Recognition of a zebrafish C16orf89 homolog by a nanobody

A site made of helices and loops, with nonpolar side chains lying among charged groups and exposed backbone, poses a double problem: a binder must cover the greasy surface while replacing the hydrogen bonds that polar groups made with water. Here the site belonged to the UPF0764 protein C16orf89 homolog of Danio rerio, and the binder was a nanobody. Every structure and every effect on binding came from computation, not experiment.

Target sequence: DVIDNILMSLSKGITYFDMQGSNINLDGVVGYIILQAQLREATRTWPHSDFLSLSQRAAAISMLKRLSKSLSTAASTLQETDPKYFKEFEPILDSSFWSLPGEWSSTDPSLVYTSVRAMECYDEHMSDKCMTFLLGTWKDNGTPCIVTKTCRDTMTQFGCPHYSLSHQLLYFMIGTMKGCSKMLKGDLRLSRVNITVGHYKRIFCSNMMKSNQDIFKNSLTGQMQDIFIENILLCGLVGFSDFYKLDWLQSILTWQDQEAGCFGKEEDISHIFEEFLDAPHKRVKRREKTLTDGCSSHMTGVAVSALGGFLNFYLSEQDITKRPII

Starting nanobody: DVQLVESGGGLVQPGGSLRLSCAASGFTFSRYAVGWFRQAPGKEREFIGAISGSGESTFYAVSEKGRFTISRDNSKNTLYLQMNSLRPEDTAVYYCAASYGWPFYEDSSYDYWGQGTLVTVSS

This is the structural model for those sequences.
């Protein structure tokens, strides 16, 4: 049963968070925040037509209670260990910030770029700064929903690869979820062609889909696993259900450390040396924290939240009240 | 052999309406974005609008101001342009084109072009 497999994996991931949550950085904690939102929605809308369904829902409710308790502790620790970053991104550390899709859509292969740049288009400092302008955290009591020319140009340029592409999508997601849709729409009307926020999200996710198809076809190395999962997480949250493929789910499940419950565990230091030697080719660097057990904070966070997306998608496929009557 | 064939052009009075069609063959129509361009005498070719392969995303030049509507029927391999409230400055040869990639508003993104159909708006 696909639902049981997802729930077993999430339980292990939450157990990992119970034990290591004070060591997980903000980027990882955001993943668990999103999972909290996903579990809250799943338990609210869970079908209860038989005993198995009720048992699964009870397990999800139990996991939600455990997760909620551990998240309050983790948030206090982040405030102490990384107060500047915590203050800048505190609004997204609330599960109510994260909107879940109300309907499903699909990406469009015709929206794939004719060419993709070899290097990331911008660094993490730039993307963080642009997001703080939307959140209103660029200074104490800052005005939210500020769209600067630099951020508009950066976040709407086409042809960006990997993390700069996913962060372009995240920028528009954060803007929408913060309530900045009117300001984003007004600024975009200055272009020659009327491209809406929804169009940008579909263009970006169509390219994230192409990237994932290429990664899955050619090689699923540890570094590529992280961006592969991030693309599923983000585009799934926007509502692109064609990311919820069974063989992609099964791959993610095999990457979980069965004892620790985390993702991205280093078993060979050669990956560390290779990453070090390749550093000049990675312009947009995600904030990563490798823990003493070798687990990746970022990969664990995106994995549990992507799995939460799979959970909600497969539950909605079982919910006959949401399907049209033929 | 890839073909795009426009039809529906002709003479129309100012304020009138016209519907152009573009019949496609020789390629998998639904995998391509398709668009409309026009070229008035002595002017450069101008992007009007485009529609994605699935038909779910439409894009229009801002200068168009909502008078034109692009649609497609993938079961008939046909692209349409509905033009309303026509003006003499809309007189041009209208071209359909197909693209395998983004961005649809640049000529260089289009692999296949039709021969064009003339629209004349005149009293």
């Amino acid at each position: 049963d696909v639902i049981d497999n997802i729930l077993m994996s999430l339980s292990k991931g939450i157990t990992y968070f119970d034990m290591q949550g004070s060591n997980i950085n903000l980027d990882g904690v955001v993943g668990y925040i999103i999972l909290q939102a996903q579990l809250r929605e799943a338990t609210r809308t869970w079908p209860h037509s038989d005993f198995l369904s009720l048992s699964q829902r009870a397990a999800a409710i139990s996991m939600l209670k455990r997760l909620s308790k551990s998240l309050s502790t983790a948030a206090s620790t982040l405030q102490e260990t990384d107060p500047k970053y915590f203050k800048e991104f505190e609004p997204i550390l609330d599960s109510s910030f994260w909107s879940l899709p109300g309907e499903w859509s699909s990406t469009d292969p015709s929206l794939v770029y004719t060419s993709v740049r070899a290097m990331e288009c911008y660094d993490e400092h730039m993307s963080d700064k642009c997001m703080t302008f939307l959140l209103g955290t660029w200074k104490d009591n800052g005005t939210p929903c500020i769209v600067t020319k630099t951020c508009r140009d950066t976040m709407t340029q086409f042809g960006c690869p990997h993390y700069s592409l996913s962060h372009q999508l995240l920028y528009f997601m954060i803007g929408t979820m913060k309530g900045c849709s009117k300001m984003l729409k007004g600024d975009l009307r200055l272009s020659r062609v009327n491209i809406t926020v929804g169009h940008y999200k579909r263009i970006f996710c169509s390219n994230m889909m192409k990237s994932n198809q290429d990664i899955f076809k050619n090689s699923l190395t540890g570094q590529m696993q992280d961006i592969f999962i991030e693309n599923i997480l983000l585009c799934g949250l926007v509502g692109f259900s064609d990311f919820y493929k069974l063989d992609w789910l099964q791959s993610i499940l095999t990457w979980q450390d069965q004892e620790a419950g985390c993702f991205g565990k280093e078993e060979d230091i050669s990956h560390i040396f290779e990453e070090f030697l390749d550093a000049p080719h990675k312009r947009v660097k995600r904030r990563e924290k490798t823990l003493t057990d070798g687990c990746s904070s970022h990969m664990t966070g995106v994995a549990v939240s992507a799995l939460g997306g799979f959970l909600n998608f497969y539950l909605s496929e079982q919910d006959i009240t949401k399907r049209p009557i033929i | 052999d890839v073909q795009l064939v426009e039809s529906g052009g002709g003479l129309v009075q100012p304020g009138g309406s016209l519907r152009l069609s573009c019949a496609a063959s020789g390629f998998t129509f639904s995998r391509y974005a398709v668009g409309w361009f026009r070229q008035a005498p002595g002017k450069e070719r101008e992007f009007i609008g485009a529609i994605s392969g699935s038909g779910e995303s439409t894009f229009y030049a801002v200068s168009e101001k909502g008078r034109f509507t692009i649609s497609r029927d993938n079961s008939k391999n046909t692209l349409y342009l509905q033009m309303n409230s026509l003006r003499p400055e809309d007189t041009a040869v209208y071209y359909c084109a197909a693209s395998y990639g983004w961005p649809f508003y640049e000529d260089s993104s289009y692999d296949y072009w039709g021969q064009g159909t003339l629209v004349t708006v005149s009293s």

Residues were numbered sequentially along each chain. In the starting model, the binder's CDR2 made polar contacts with target Asp108, Ser110, His199 and Arg202. CDR3 lay against target Leu111, Tyr113, Phe158, Ile195 and Ile203, and the framework met the target loop from Arg192 to Asn194. Each candidate was built from the best design so far, called the parent sequence.

1. With G53H and S57Y in CDR2, the predicted interaction kept about the strength of the parent sequence. His53 retained glycine's backbone hydrogen bond to target Ser110 and added side-chain bonds to target Asp108 and Ser110. Tyr57, like serine, bonded to target Arg202, and also rested against it. However, binder Ser54 lost its bonds to Asp108 and binder Glu56 its salt bridge to Arg202, so gains and losses may have cancelled. Neither edit was kept.

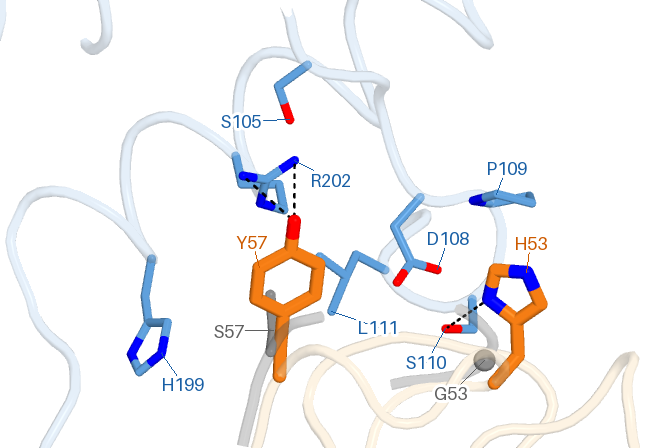
G53H and S57Y near target Asp108, Ser110 and Arg202, with old side chains gray, new ones orange and target residues blue. Here and below, any dashes link polar atoms that lie close in one sampled model; the description keeps to bonds found in a majority of the models.

2. For E56D in CDR2 and S109Y in CDR3, the prediction was improved binding. The shorter Asp56 preserved the salt bridge to target Arg202, and binder position 109 had no lasting contact before or after. Binder Trp102 gained a backbone hydrogen bond to target Ser110, while binder Phe104 lost touch with that residue. These shifts did not show which edit mattered. Both entered the parent sequence.

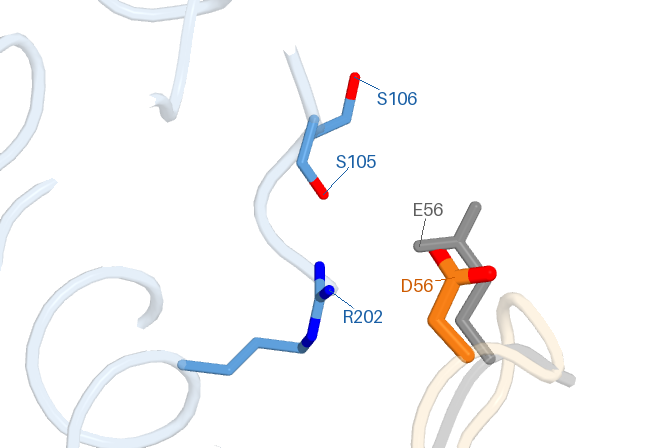
E56D beside target Ser105, Ser106 and Arg202.

3. R31W in CDR1, with the reversion Y109S, was computed to be neutral for binding. Binder residue 31 only grazed target Ser110 as either arginine or tryptophan, so the large ring probably found little to bury. The restored Ser109 merely brushed target Thr114. The parent sequence stood.

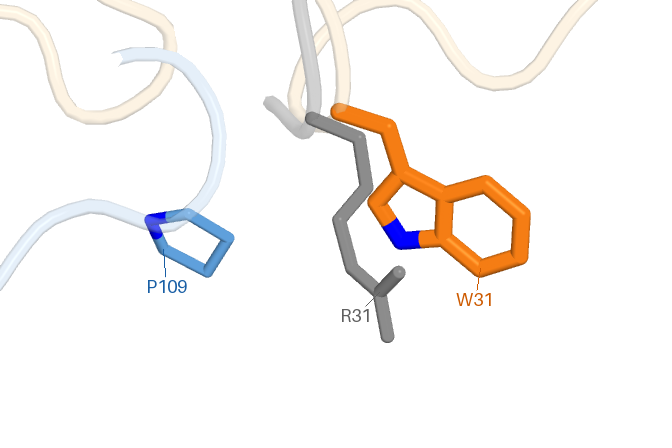
R31W near target Pro109.

4. The modelled interaction of the candidate bearing S54E in CDR2 and W102F in CDR3 lost strength. Glu54 kept the backbone hydrogen bond to target Asp108 but gave up serine's side-chain bond, and placed one acid beside another. Phe102 retained most of tryptophan's partners but lost the contact with target Ile195 and the backbone bond to target Ser110. Charge repulsion, the smaller ring or both could have been responsible. Both edits were discarded.

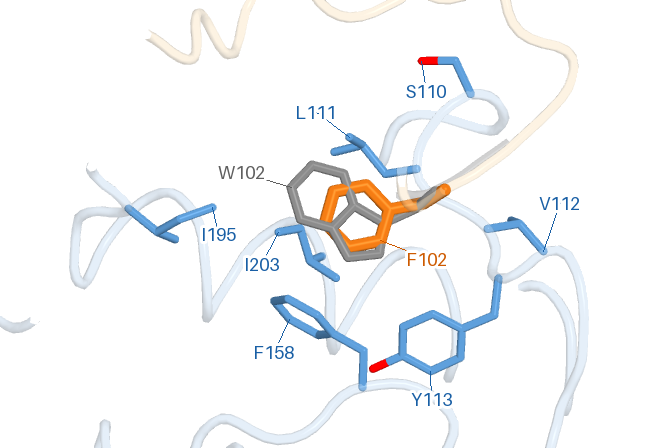
W102F among target Leu111, Tyr113, Phe158, Ile195 and Ile203.

5. With framework edit V62I and the reversion Y109S, predicted binding improved slightly. Ile62 kept valine's backbone hydrogen bond to target Arg192 and its contacts with target Arg192 and Val193, and also reached target Asn194. One more carbon plausibly fitted this loop better, although the edit was not tested alone. Binder Ser109 again only skimmed target Thr114. Both edits were carried forward.

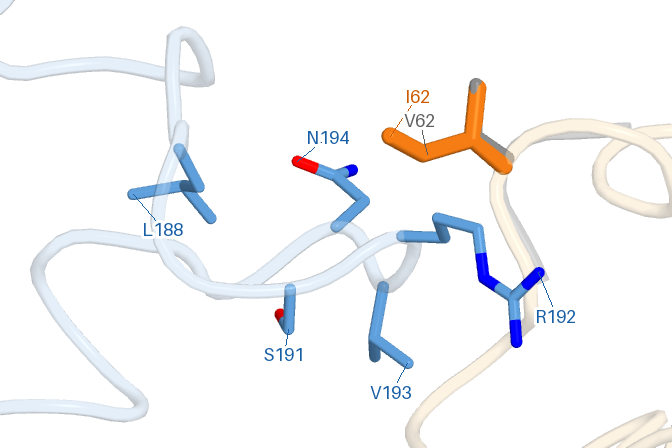
V62I beside target Leu188, Arg192, Val193 and Asn194.

6. R31S in CDR1 and Y100T in CDR3 were together neutral for predicted binding. Binder residue 31 stayed at the fringe of target Ser110, and binder residue 100 exchanged a glancing contact there for one with target Thr114. Such peripheral side chains apparently could shrink at little cost. Neither edit was retained.

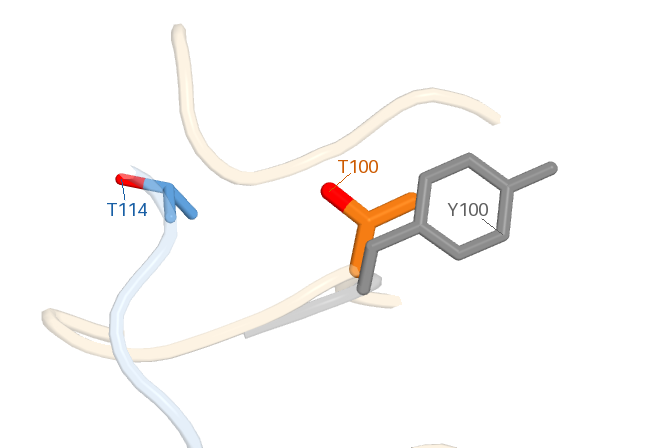
Y100T near target Thr114.

7. With F104Y in CDR3, the predicted interaction lost much of its strength. Phe104 had nestled against target Ser110 and Leu111, whereas the tyrosine candidate could not be placed reliably on the target. The only difference was a hydroxyl, which may have lacked room or a hydrogen-bonding partner, but the uncertain model could not settle this. Phenylalanine stayed.

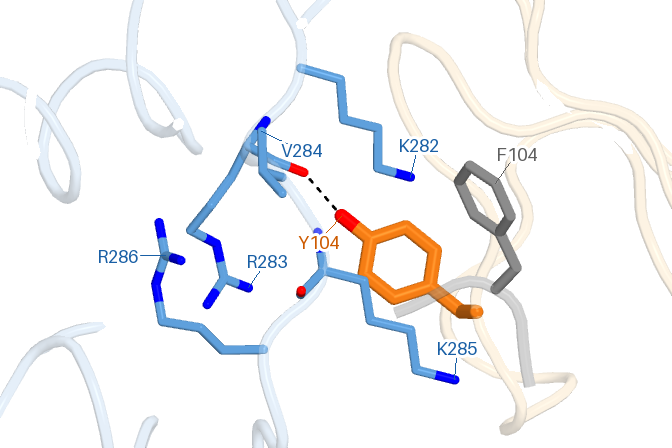
F104Y, with the old binder laid onto the new pose and target Lys282 through Arg286 drawn.

8. For E106S and D107P in CDR3, the prediction was greatly weakened binding. Neither position held a stable target contact before or after, so contacts did not explain the result. Proline restricts the backbone and removes an amide hydrogen, and may have disturbed the loop carrying binder Trp102 and Phe104. The loss of two negative charges could also have mattered. The candidate was set aside.

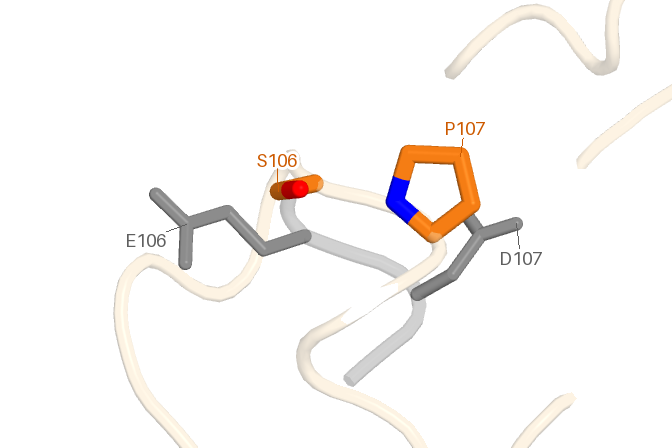
E106S and D107P, with no target residue close enough to draw.

9. F27R in CDR1, with E106D and D107E in CDR3, was predicted to be neutral for binding. None of these positions engaged the target in either form, and elsewhere binder Gly53 lost a backbone hydrogen bond to target Asp108. Exchanging the acids preserved their charge and introduced no proline, consistent with either explanation for candidate 8. The parent sequence was unchanged.

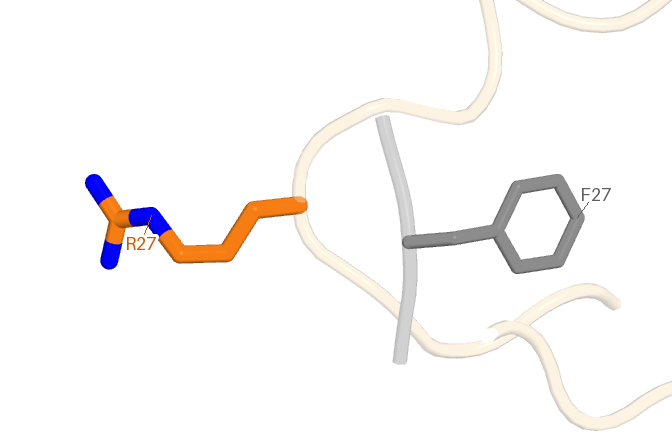
F27R, with no target residue within drawing range.

10. With A98K at the base of CDR3, the modelled interaction gained slightly in strength. Neither alanine nor lysine made a persistent target contact, and binder Gly53 lost its backbone bond to target Asp108, so the contacts offered no explanation. An indirect effect on loop shape or overall charge was possible. Lys98 joined the parent sequence.

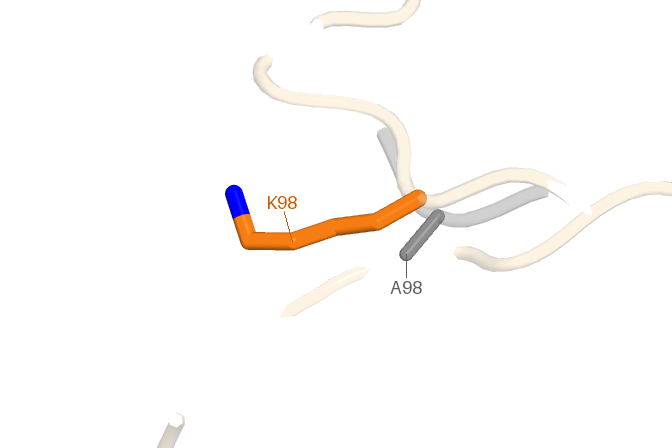
A98K, with no target residue near enough to show.

11. With K98A and Y100T in CDR3, predicted binding weakened slightly. Binder Tyr100 now leaned on target Thr114, which threonine scarcely reached, while binder position 98 remained out of contact. Undoing the previous small gain could account for the result, especially as Y100T had been tolerated in candidate 6. Neither edit was adopted.

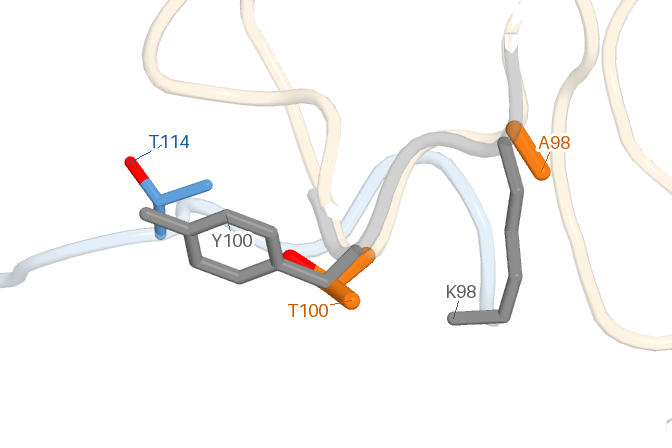
Y100T and K98A, shown with target Thr114.

12. K98A and Y105F in CDR3 were unfavorable for predicted binding. Ala98 made no lasting contact, and Phe105 still lay against target Val193, as tyrosine had. Elsewhere, binder Tyr100, Trp102 and Phe104 lost contacts with target Thr114, Ile195 and Ser110, respectively. The decline exceeded the slight one expected from K98A alone, suggesting that the tyrosine hydroxyl helped organize CDR3. The parent sequence was retained.

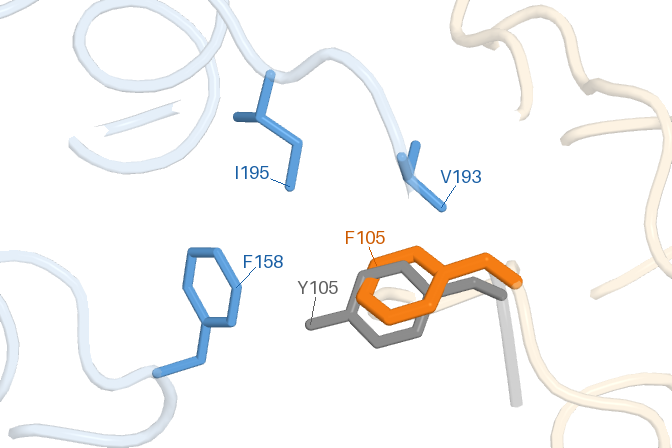
Y105F near target Phe158, Val193 and Ile195.

13. The computed interaction of the candidate carrying A33V in CDR1 and K98A fell far below that of the parent sequence. Binder Ala33 had hardly met target Ser110, whereas valine pressed against it. Binder Phe104 lost its own contact with Ser110, and binder Phe59 and Tyr100 parted from target Ile203 and Thr114, respectively. Since position 98 alone had only a slight effect, the branched valine probably crowded a close-fitting region. Both edits were dropped.

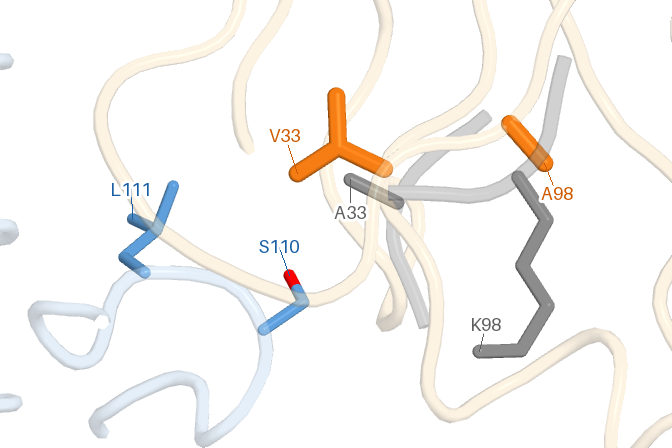
A33V and K98A, shown with target Ser110 and Leu111.

14. For G53N in CDR2 and Y105I in CDR3, the prediction was weakened binding. Asn53 kept the backbone bond to target Ser110 and added side-chain contact, while Ile105 touched target Arg192 as well as Val193. As in candidate 1, binder Ser54 lost its bonds to target Asp108. A displaced CDR2 or the missing aromatic ring may have outweighed the new contacts. Neither edit was kept.

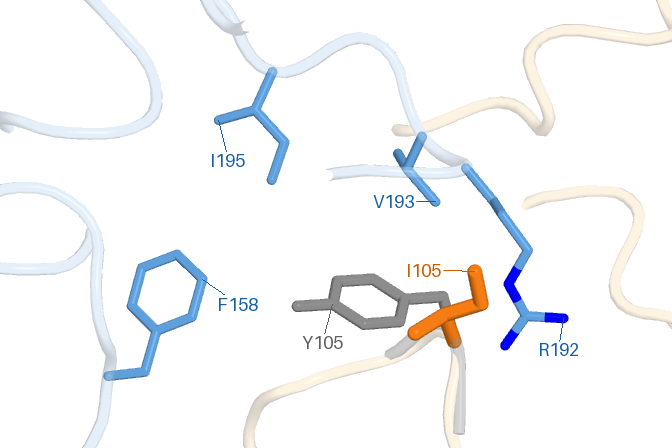
Y105I near target Phe158, Arg192, Val193 and Ile195.

The best design was candidate 10, which differed from the start by E56D, V62I and A98K. Its predicted binding was far better than that of the starting nanobody, and its interface was modelled with confidence.

Final nanobody: DVQLVESGGGLVQPGGSLRLSCAASGFTFSRYAVGWFRQAPGKEREFIGAISGSGDSTFYAISEKGRFTISRDNSKNTLYLQMNSLRPEDTAVYYCAKSYGWPFYEDSSYDYWGQGTLVTVSS

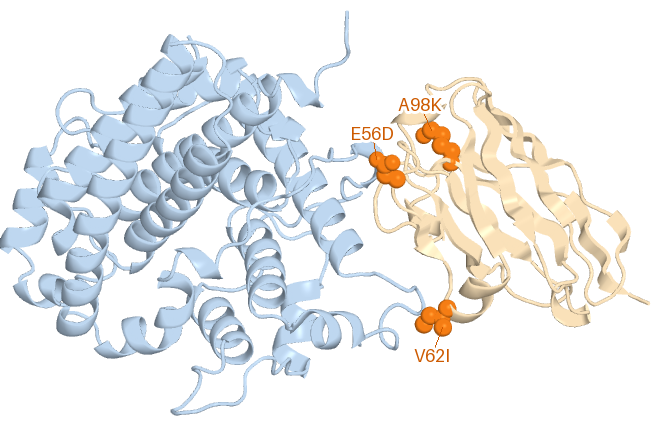
The whole final complex, with the target pale blue, the binder pale orange and side chains that differ from the start as orange spheres.

For this target, the predictions favored an aromatic CDR3: Trp102 against the target's nonpolar patch and bonded to the backbone of target Val112 and Thr114, Phe104 on target Ser110 and Leu111, and Tyr105 on target Val193. In CDR2 they favored small residues at 52 to 54 for hydrogen bonds to target Asp108 and Ser110, a hydrogen-bonding side chain at 57 for target Arg202, and Phe59 over target Leu111, His199 and Ile203. Binder Asp56 was retained, although its salt bridge was absent from the final model. Framework Phe47, Tyr60 and the aliphatic Ile62 held the target loop around Val193 through nonpolar contact and backbone pairing, and lysine was slightly preferred at binder position 98.

The predictions argued most directly against a hydroxyl on binder residue 104. Combined edits also counselled against extra bulk at binder position 33, replacing the acids at 106 and 107 with serine and proline, pairing an acid at 54 with a smaller ring at 102, and giving up Tyr105.